# Reshaping a Nanobody Against a Deinococcus NUDIX Hydrolase

The target is a NUDIX hydrolase from Deinococcus, and the binder is a nanobody.

Target sequence: MPDIRLPVDGTVFTLRAGILCIRDGKLLVVSGDGFDFRYLPGGAVRTGEGSAQAAAREWTEETGLPPGPLRLAGVVENFFTLNGQTCHEIGFFYRMDAPEHWPGTLTTLLDQFDQRLEWLPLAELDTARVSPAVIRELLDLPPGEVRHLVQRG

Starting nanobody, numbered sequentially from its first residue: QVQLVESGGGSVQAGGSLRLSCAASGRIDSFRAMAWFRQAPGKERENVAVISDDGFFIYYAESVKGRFTISRDNAKNTVYLQMNSLKPEDTAVYYCAAQGRRGLVSTTPSKYDYWGQGTQVTVSS

Modelled complex:
């Protein structure tokens, strides 16, 4: 099933699912050499696939671990330019508690020099440039609350 | 059973251009990433460019930034490398590679599961 990624008059429209995984006051993010920003584990939603299924699939693909329970925290309309390409993205962001049996320390995974998973202290969110920035509004919601946000570039 | 076949290599004078193509036997949007690597005689294979499955991540080695462009055409299952302003130090065998869907996008050769046979690019002074 192809990823939902549609060119429309010079804009690419896509659906994306991401995971807000918080443990011990830290948020799991993806970072890498040559990036000046961080982002969440996740990826494009495929045709015929729900965004929760996409979040779970991308989590397993990227971490090698089964996902914990997912609950929708927010939907973000995200308007940005990346690599000269105008983008219009609908992002579905799911809160997930970290799996109980997280393997070892992330130090083993962090020895990779390209992209890596990293636990980012929540106190550092303002300086760490996590994208999209509005996801910080999703991190401390009451159980069951779902928020709709708009991020313009 | 994934096969990648490069084409478009050849000889060119310094300052010239070449466009490499990589035709895949399977859907290129089924991989985590597609990449170009190159290997000059006596040197280690190095990443030249990477493009992710959703287009969110595009990477270029510092030595080629501004001169090379990676792109893809999912309808044709083809990845391209447009090489402009070629220099003698760009002389190498160029390899197309694909990363399976496990893990994060990488520039490291050992993370790529599928490789083409390579195409020679020679840039003369």
């Amino acid at each position: 099933m192809p990823d939902i990624r549609l060119p429309v008059d010079g804009t690419v429209f896509t659906l994306r699912a991401g995971i807000l995984c918080i443990r011990d006051g830290k948020l799991l993010v993806v970072s890498g050499d040559g990036f000046d920003f961080r982002y969440l584990p996740g990826g494009a939603v495929r045709t015929g696939e729900g965004s929760a299924q996409a979040a779970a699939r991308e989590w397993t693909e990227e971490t090698g671990l089964p996902p914990g329970p997912l609950r929708l925290a927010g939907v973000v309309e995200n308007f940005f330019t990346l690599n000269g390409q105008t983008c219009h993205e609908i992002g579905f962001f799911y809160r997930m508690d970290a799996p109980e049996h997280w393997p070892g320390t992330l130090t083993t995974l962090l020895d990779q020099f390209d992209q890596r998973l990293e636990w980012l202290p929540l106190a550092e969110l303002d300086t760490a440039r996590v994208s999209p920035a509005v996801i910080r509004e999703l991190l401390d919601l009451p159980p069951g609350e779902v928020r709709h946000l708009v991020q313009r570039g | 059973q994934v096969q990648l076949v490069e084409s478009g290599g050849g000889s060119v004078q310094a300052g010239g251009s070449l466009r490499l193509s990589c035709a895949a036997s399977g859907r290129i949007d089924s991989f985590r990433a597609m990449a170009w690597f190159r290997q000059a005689p006596g040197k280690e294979r190095e990443n030249v460019a990477v493009i992710s499955d959703d287009g969110f991540f595009i990477y270029y080695a510092e030595s080629v930034k501004g001169r090379f462009t990676i792109s893809r055409d999912n309808a044709k299952n083809t990845v391209y490398l447009q090489m402009n302003s070629l220099k003698p130090e760009d002389t190498a065998v160029y390899y197309c590679a694909a990363q399976g869907r496990r893990g994060l996008v990488s520039t490291t050769p050992s993370k790529y599961d599928y490789w083409g046979q390579g195409t020679q690019v020679t840039v003369s002074s």

All effects on binding described below are computational predictions, made in silico from a model's view of the interface; the structures are computed too, and nothing here is measured in a laboratory.

## Step 1: L104D and T107V

Two replacements are made in CDR3 of the starting design: Leu104 becomes Asp, and Thr107 becomes Val. The pair is strongly disfavored by the calculation, so the starting design remains the best design so far. In it, the binder's Leu104 packs against the target's Val30, Glu62, Gln115 and Arg116, while Thr107 hydrogen-bonds to the target's Asp114 through both backbone and side chain. The model finds no reliable placement for the variant, so its new contacts cannot be read. A likely contributor is the loss of a greasy side chain at 104, where Asp brings a charge close to the target's Glu62, also negative. The pair alone cannot show how much Val107 matters.

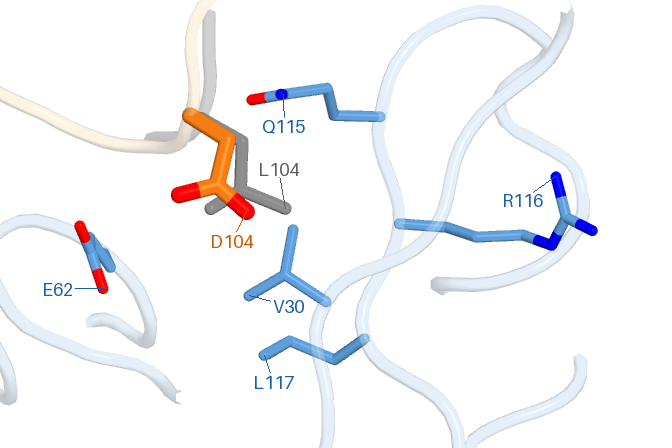
L104D laid onto the earlier design's pose, with the old side chain in gray, the new one in orange and the target's Val30, Glu62, Gln115, Arg116 and Leu117 in blue. In every panel, a dashed line is a polar contact in that particular model; only those that persist from model to model count as bonds in the text.

## Step 2: D29R and S106D

Here Asp29 in CDR1 becomes Arg, and Ser106 in CDR3 becomes Asp. Computed binding goes down by a large margin, and neither replacement is kept. In the best design so far, the binder's Asp29 only grazes the target's Pro2, whereas Ser106 hydrogen-bonds to the target's Asp114 and packs against it. The variant's pose is too uncertain to compare. Asp at 106 probably suits this spot poorly, since it sets a second negative charge beside Asp114. The share belonging to D29R stays open.

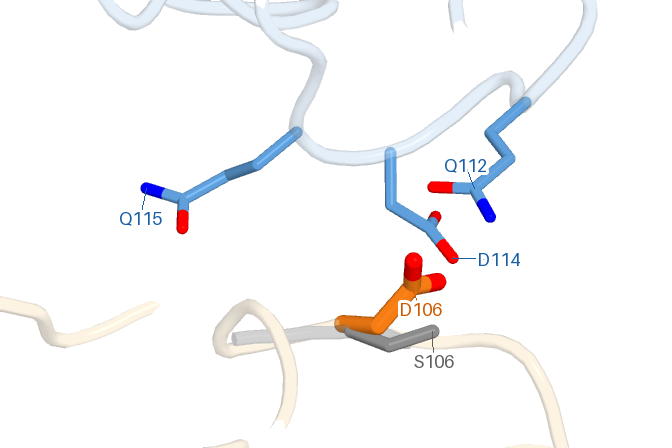
S106D laid onto the earlier design's pose, with the target's Gln112, Asp114 and Gln115.

## Step 3: D29M and G103Y

Asp29 is replaced again, this time by Met, together with Gly103 of CDR3, which becomes Tyr. The combination is predicted to be highly deleterious and is set aside. Gly103 of the binder shares a backbone-to-backbone hydrogen bond with the target's Glu61, a contact that depends on the two chains running close together. Tyr is far larger than Gly, and its bulk may disturb that approach. This is only an inference, because the model gives no trustworthy pose for the variant and Asp29 changes at the same time.

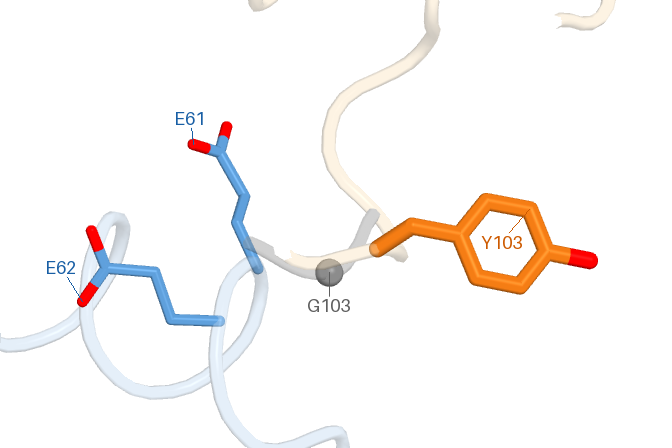
G103Y laid onto the earlier design's pose, with the target's Glu61 and Glu62.

## Step 4: R32N and F56Y

This step changes Arg32 in CDR1 to Asn and Phe56 in CDR2 to Tyr. The calculation disfavors the pair strongly, and the starting design still leads. Before the change, the binder's Arg32 forms salt bridges with the target's Glu58, Glu61 and Glu62, and Phe56 packs on the target's Phe80 and Leu82. Asn is neutral and cannot form those salt bridges, which may well account for some of the loss. With no dependable pose for the variant, the effect of Tyr56 cannot be separated out here.

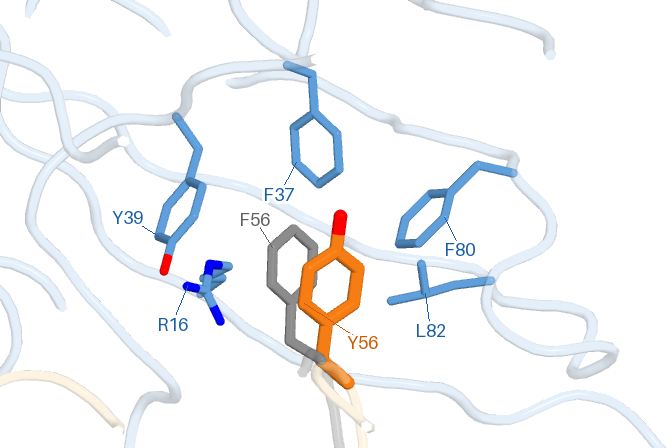
F56Y laid onto the earlier design's pose, with the target's Arg16, Phe37, Tyr39, Phe80 and Leu82.

## Step 5: F57T and R102Y

Phe57 in CDR2 becomes Thr, and Arg102 in CDR3 becomes Tyr. Computed binding goes down, plainly though not as steeply as in the earlier steps, and both replacements are dropped. The binder's Phe57 packs on the target's Phe35; Arg102 has only a marginal contact with the target's Glu61. Thr is smaller and less greasy than Phe, so it probably offers Phe35 a poorer partner. The variant's own contacts are not resolved with any certainty, and the part played by Tyr102 is unknown.

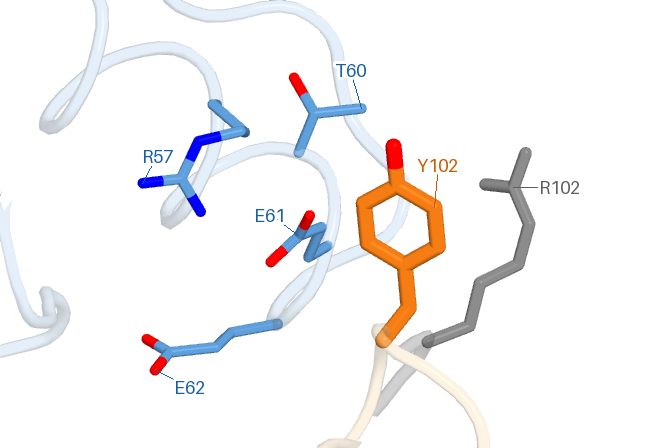
R102Y laid onto the earlier design's pose, with the target's Arg57, Thr60, Glu61 and Glu62.

## Step 6: F56Y

Phe56 in CDR2 becomes Tyr, now as the only replacement. It is predicted to be beneficial, by a large margin, and F56Y is carried forward into the best design so far. The aromatic ring still packs on the target's Phe80 and Leu82, and it now also packs on the target's Arg16 and hydrogen-bonds to the target's Glu89. The likely reason is that Tyr keeps the aromatic character of Phe while adding a polar group that Glu89 can use. Elsewhere, the binder's Asp29 now packs on the target's Asp3, although the two carry like charges. The result also sheds light on step 4: since Tyr56 is favored alone, the loss there points toward R32N.

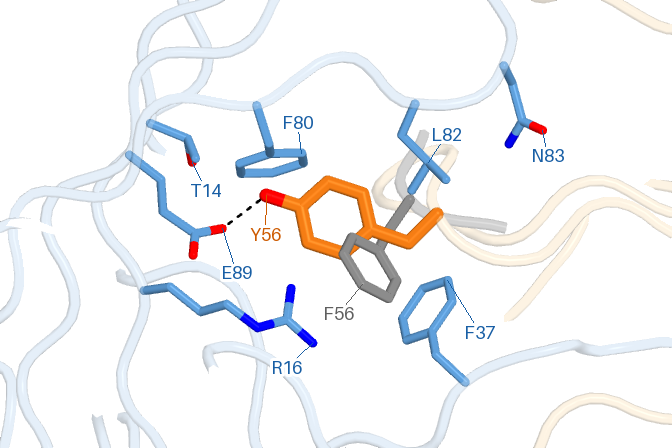
F56Y, with the target's Thr14, Arg16, Phe37, Phe80, Leu82, Asn83 and Glu89.

## Step 7: R102L and V105T

Two CDR3 residues change: Arg102 to Leu and Val105 to Thr. The calculation strongly disfavors them together, so the design with Tyr56 is retained. Val105 of the binder packs on the target's Gln115 and makes a backbone hydrogen bond to it, while Arg102 hardly meets the target's Glu61. These modest contacts do not explain so large a drop, and the variant has no pose firm enough to help.

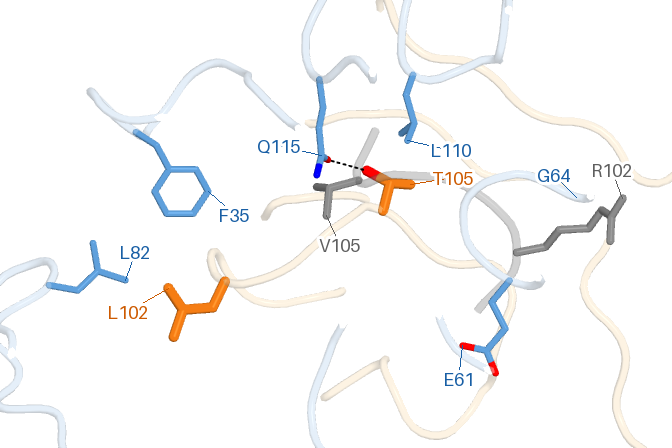
V105T and R102L, with the target's Phe35, Glu61, Gly64, Leu82, Leu110 and Gln115.

## Step 8: F57I and R102G

Phe57 in CDR2 becomes Ile, and Arg102 in CDR3 becomes Gly. Together they are predicted to be severely deleterious, and neither goes forward. In the best design so far, the binder's Phe57 packs on the target's Phe35 and Gln115. Ile is still greasy but lacks an aromatic ring, which may make it a weaker partner for Phe35. Arg102 again has little contact to lose, and the model's uncertainty about the variant leaves the two effects entangled.

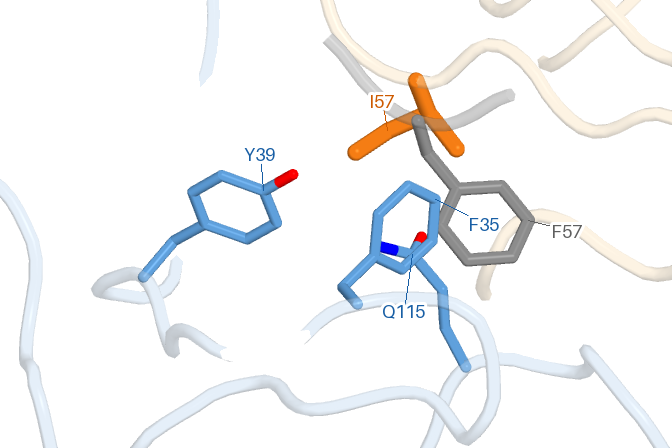
F57I, with the target's Phe35, Tyr39 and Gln115.

## Step 9: Y56I

Tyr56 in CDR2 becomes Ile, with nothing else altered. Computed binding goes down sharply, and Tyr56 stays. This time the variant's contacts are legible: Ile56 packs only on the target's Leu82, and the packing on the target's Arg16 and Phe80 is gone, as is the hydrogen bond to the target's Glu89. Ile has neither an aromatic ring nor a polar group, which plausibly explains why it is a poor substitute.

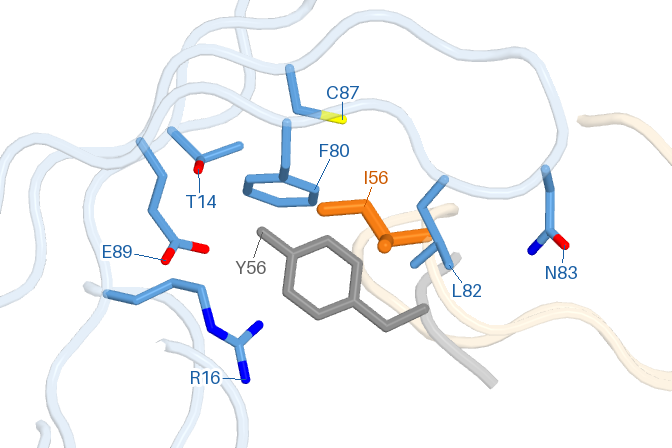
Y56I, with the target's Thr14, Arg16, Phe80, Leu82, Asn83, Cys87 and Glu89.

## Step 10: Y56F and F57I

Two neighbors in CDR2 change: Tyr56 to Phe and Phe57 to Ile. The pair is disfavored by the calculation, a plain loss, and the best design so far is unchanged. Phe56 packs on the target's Phe80, Leu82 and Cys87 and gains a backbone hydrogen bond to the target's Asn83, but its side chain no longer reaches Glu89 with a hydrogen bond. Ile57 keeps the target's Phe35 and Gln115 and adds Tyr39. The binder's Asp29 loses its contact with the target's Asp3. Y56F alone would simply undo step 6, so the missing polar group is a likely cause; F57I is not shown to be harmful.

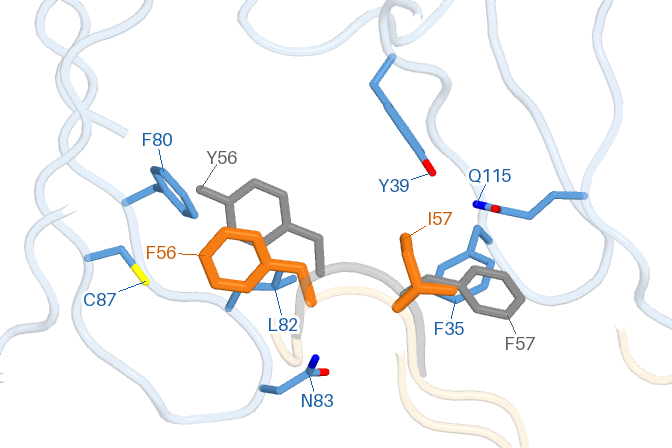
Y56F and F57I, with the target's Phe35, Tyr39, Phe80, Leu82, Asn83, Cys87 and Gln115.

## Step 11: V105T and T107V

In CDR3, Val105 becomes Thr and Thr107 becomes Val. Computed binding goes up, and both replacements join the best design so far. Thr105 keeps its packing and backbone hydrogen bonding with the target's Gln115 and adds a side-chain hydrogen bond to it. Val107 gives up its side-chain hydrogen bond to the target's Asp114 but bonds to that residue through its backbone, and packs on the target's Asp111 and Phe113. A polar side chain facing Gln115 and a greasy one near Phe113 seem a sensible match. The gain comes despite lost contacts from the binder's Arg27 and Asp29 to the target's Pro2 and Asp3, and it belongs to the pair, not to either residue.

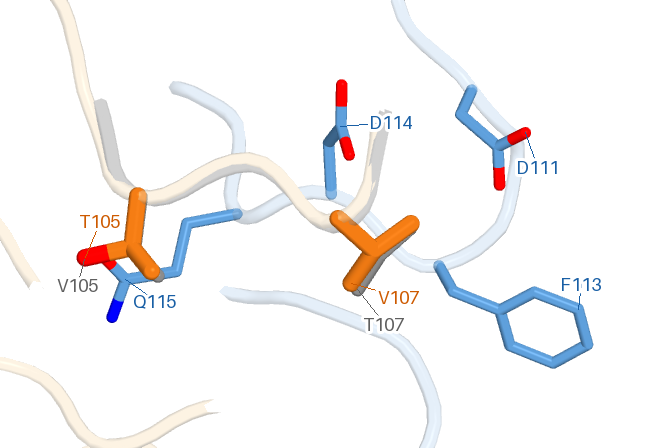
V105T and T107V, with the target's Asp111, Phe113, Asp114 and Gln115.

## Step 12: Y56F and I58V

Tyr56 becomes Phe once more, now alongside Ile58, also in CDR2, which becomes Val. This is predicted to be strongly deleterious, and the best design so far keeps Tyr56 and Ile58. Phe56 still packs on the target's Arg16, Tyr39, Phe80 and Leu82, but loses Phe37 and the hydrogen bond to the target's Glu89. Val58 packs on the target's Asn83 just as Ile58 does. The lost polar contact at 56 is therefore the more visible cause, though the smaller Val58 cannot be cleared.

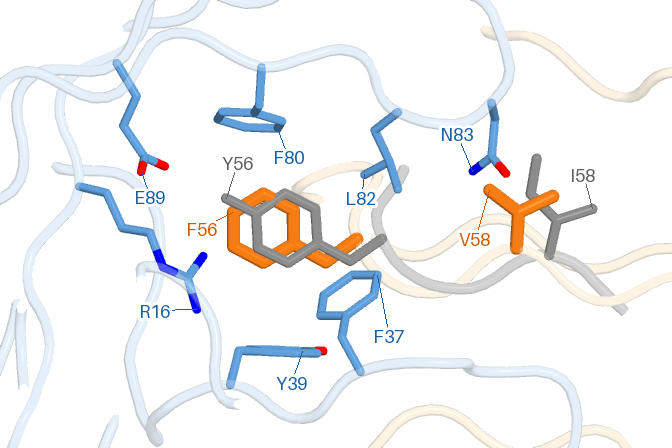
Y56F and I58V, with the target's Arg16, Phe37, Tyr39, Phe80, Leu82, Asn83 and Glu89.

## Step 13: D53Q and T105L

Asp53 in CDR2 becomes Gln, and Thr105 in CDR3 becomes Leu. The calculation disfavors the pair by a wide margin, and both are discarded. Thr105 hydrogen-bonds to the target's Gln115 through side chain and backbone; Asp53 makes a backbone hydrogen bond to the target's Arg5 and lies near the like-charged Asp3. Leu has no polar group in its side chain, so it cannot replace the side-chain bond to Gln115, a probable part of the loss. The variant's pose is too doubtful to say what Gln53 does.

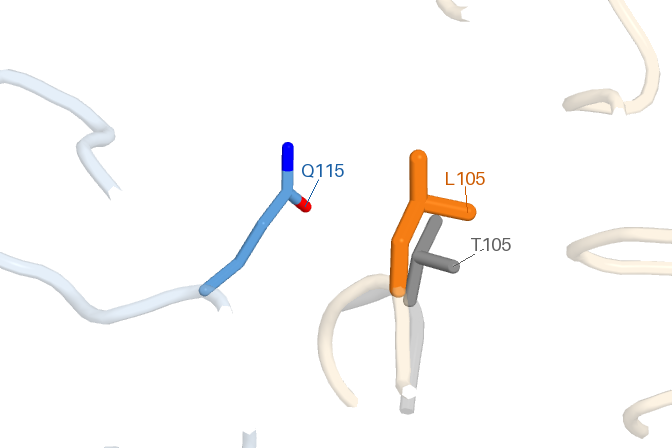
T105L, with the target's Gln115.

## Step 14: P109R and D113S

Further along CDR3, Pro109 becomes Arg and Asp113 becomes Ser. The pair is predicted to be beneficial, and both replacements are carried forward. Neither position has a lasting contact with the target before or after the change. What does shift lies in CDR1: the binder's Arg27 packs on the target's Pro2, and Asp29 again packs near the target's Asp3. The contacts do not explain how changes at 109 and 113 bring this about, or which of them matters.

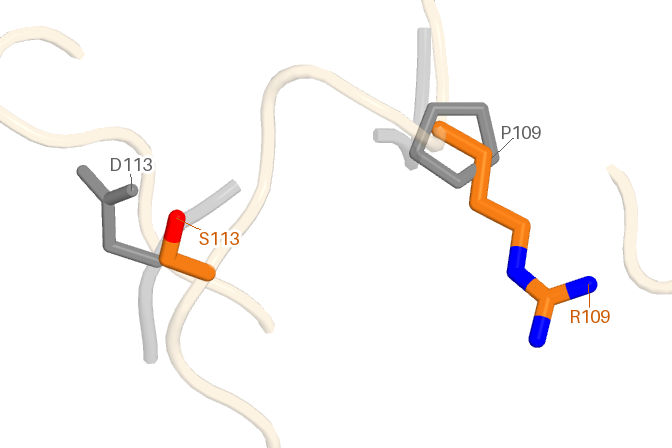
P109R and D113S, with no target residue close enough to be drawn.

## Step 15: D29H and F57P

Asp29 in CDR1 becomes His, and Phe57 in CDR2 becomes Pro. Computed binding goes far down, and the best design so far stands. There, the binder's Asp29 hydrogen-bonds to the backbone of the target's Asp3, and Phe57 packs on the target's Phe35 and Gln115. Pro is smaller than Phe and has no aromatic ring, so poorer packing on Phe35 is a reasonable suspicion. No clear pose emerges for the variant, and the effect of His29 cannot be judged separately.

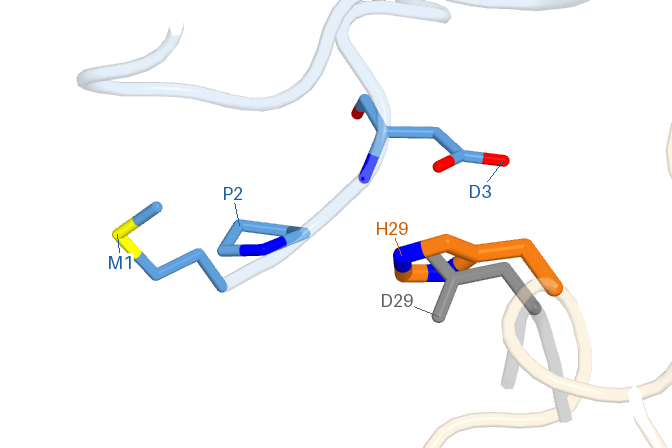
D29H laid onto the earlier design's pose, with the target's Met1, Pro2 and Asp3.

## Step 16: R101P

Arg101 in CDR3 becomes Pro, a single replacement. It is disfavored by the calculation, a plain loss, and Arg101 is kept. The binder's Arg101 forms salt bridges with the target's Glu58 and Glu61 and packs on Glu61, even though the target's Arg46 and Arg57, with the same charge, lie nearby. Pro101 retains only a faint contact with Glu61. The loss of a positive charge facing two acidic residues is the likely reason.

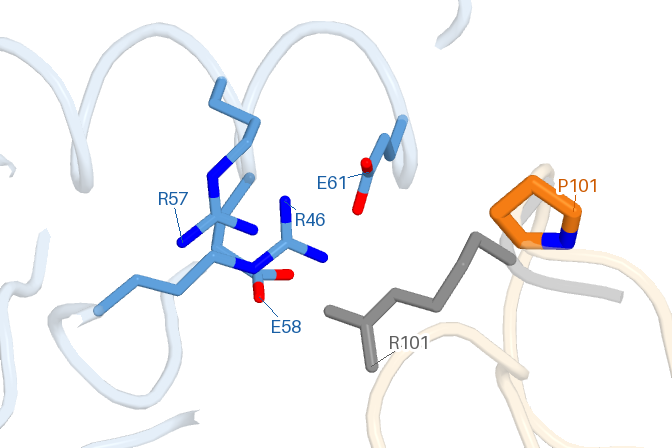
R101P, with the target's Arg46, Arg57, Glu58 and Glu61.

## The overall best design

The best design overall is the one that emerges from step 14, carrying F56Y, V105T, T107V, P109R and D113S. Its computed binding is far better than that of the starting design.

Final nanobody: QVQLVESGGGSVQAGGSLRLSCAASGRIDSFRAMAWFRQAPGKERENVAVISDDGYFIYYAESVKGRFTISRDNAKNTVYLQMNSLKPEDTAVYYCAAQGRRGLTSVTRSKYSYWGQGTQVTVSS

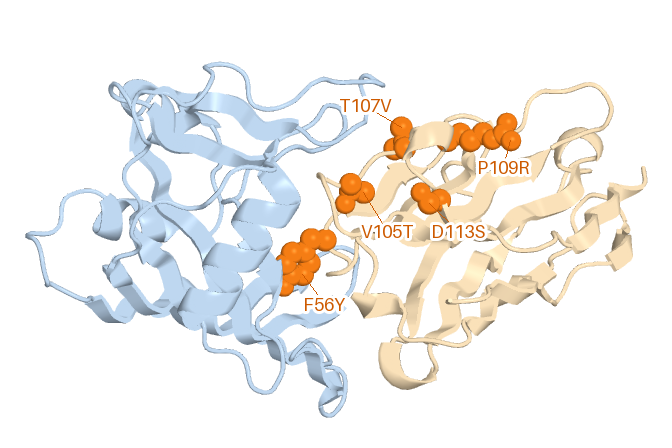
The whole final complex, with the target in pale blue, the binder in pale orange and the side chains that differ from the start as orange spheres.

## What this target wants from a binder

The clearest lesson is at position 56. The predictions favor an aromatic side chain with a polar group, able to pack on the target's Phe80 and Leu82 while hydrogen-bonding to Glu89. Tyr does both; Phe lacks the hydrogen bond, and Ile loses most of the packing too.

The target's acidic patch, Glu58, Glu61 and Glu62, favors positive charge. Arg101 is supported by a replacement tested alone. Arg32 is supported less directly, because R32N fails alongside a Tyr56 that is favored by itself.

In CDR3, the predictions favor a greasy residue at 104, polar Thr at 105 facing the target's Gln115, and Val at 107 near Phe113. The last two are favored as a pair. Asp at 104 is best avoided, a view strengthened by Val107 proving acceptable in another combination. Leu at 105, Asp at 106 and Tyr at 103 also look risky, but each is tested only with a partner.

Phe57 is worth keeping for its packing on the target's Phe35, though Thr, Ile and Pro are all tried in company, and Ile preserves the contacts in the one variant where they can be read. Positions 29, 58 and 102 likewise lack a clean test. Finally, P109R and D113S are a reminder that a predicted gain can come from residues that do not touch the target, and that such a gain should be recorded without inventing a cause.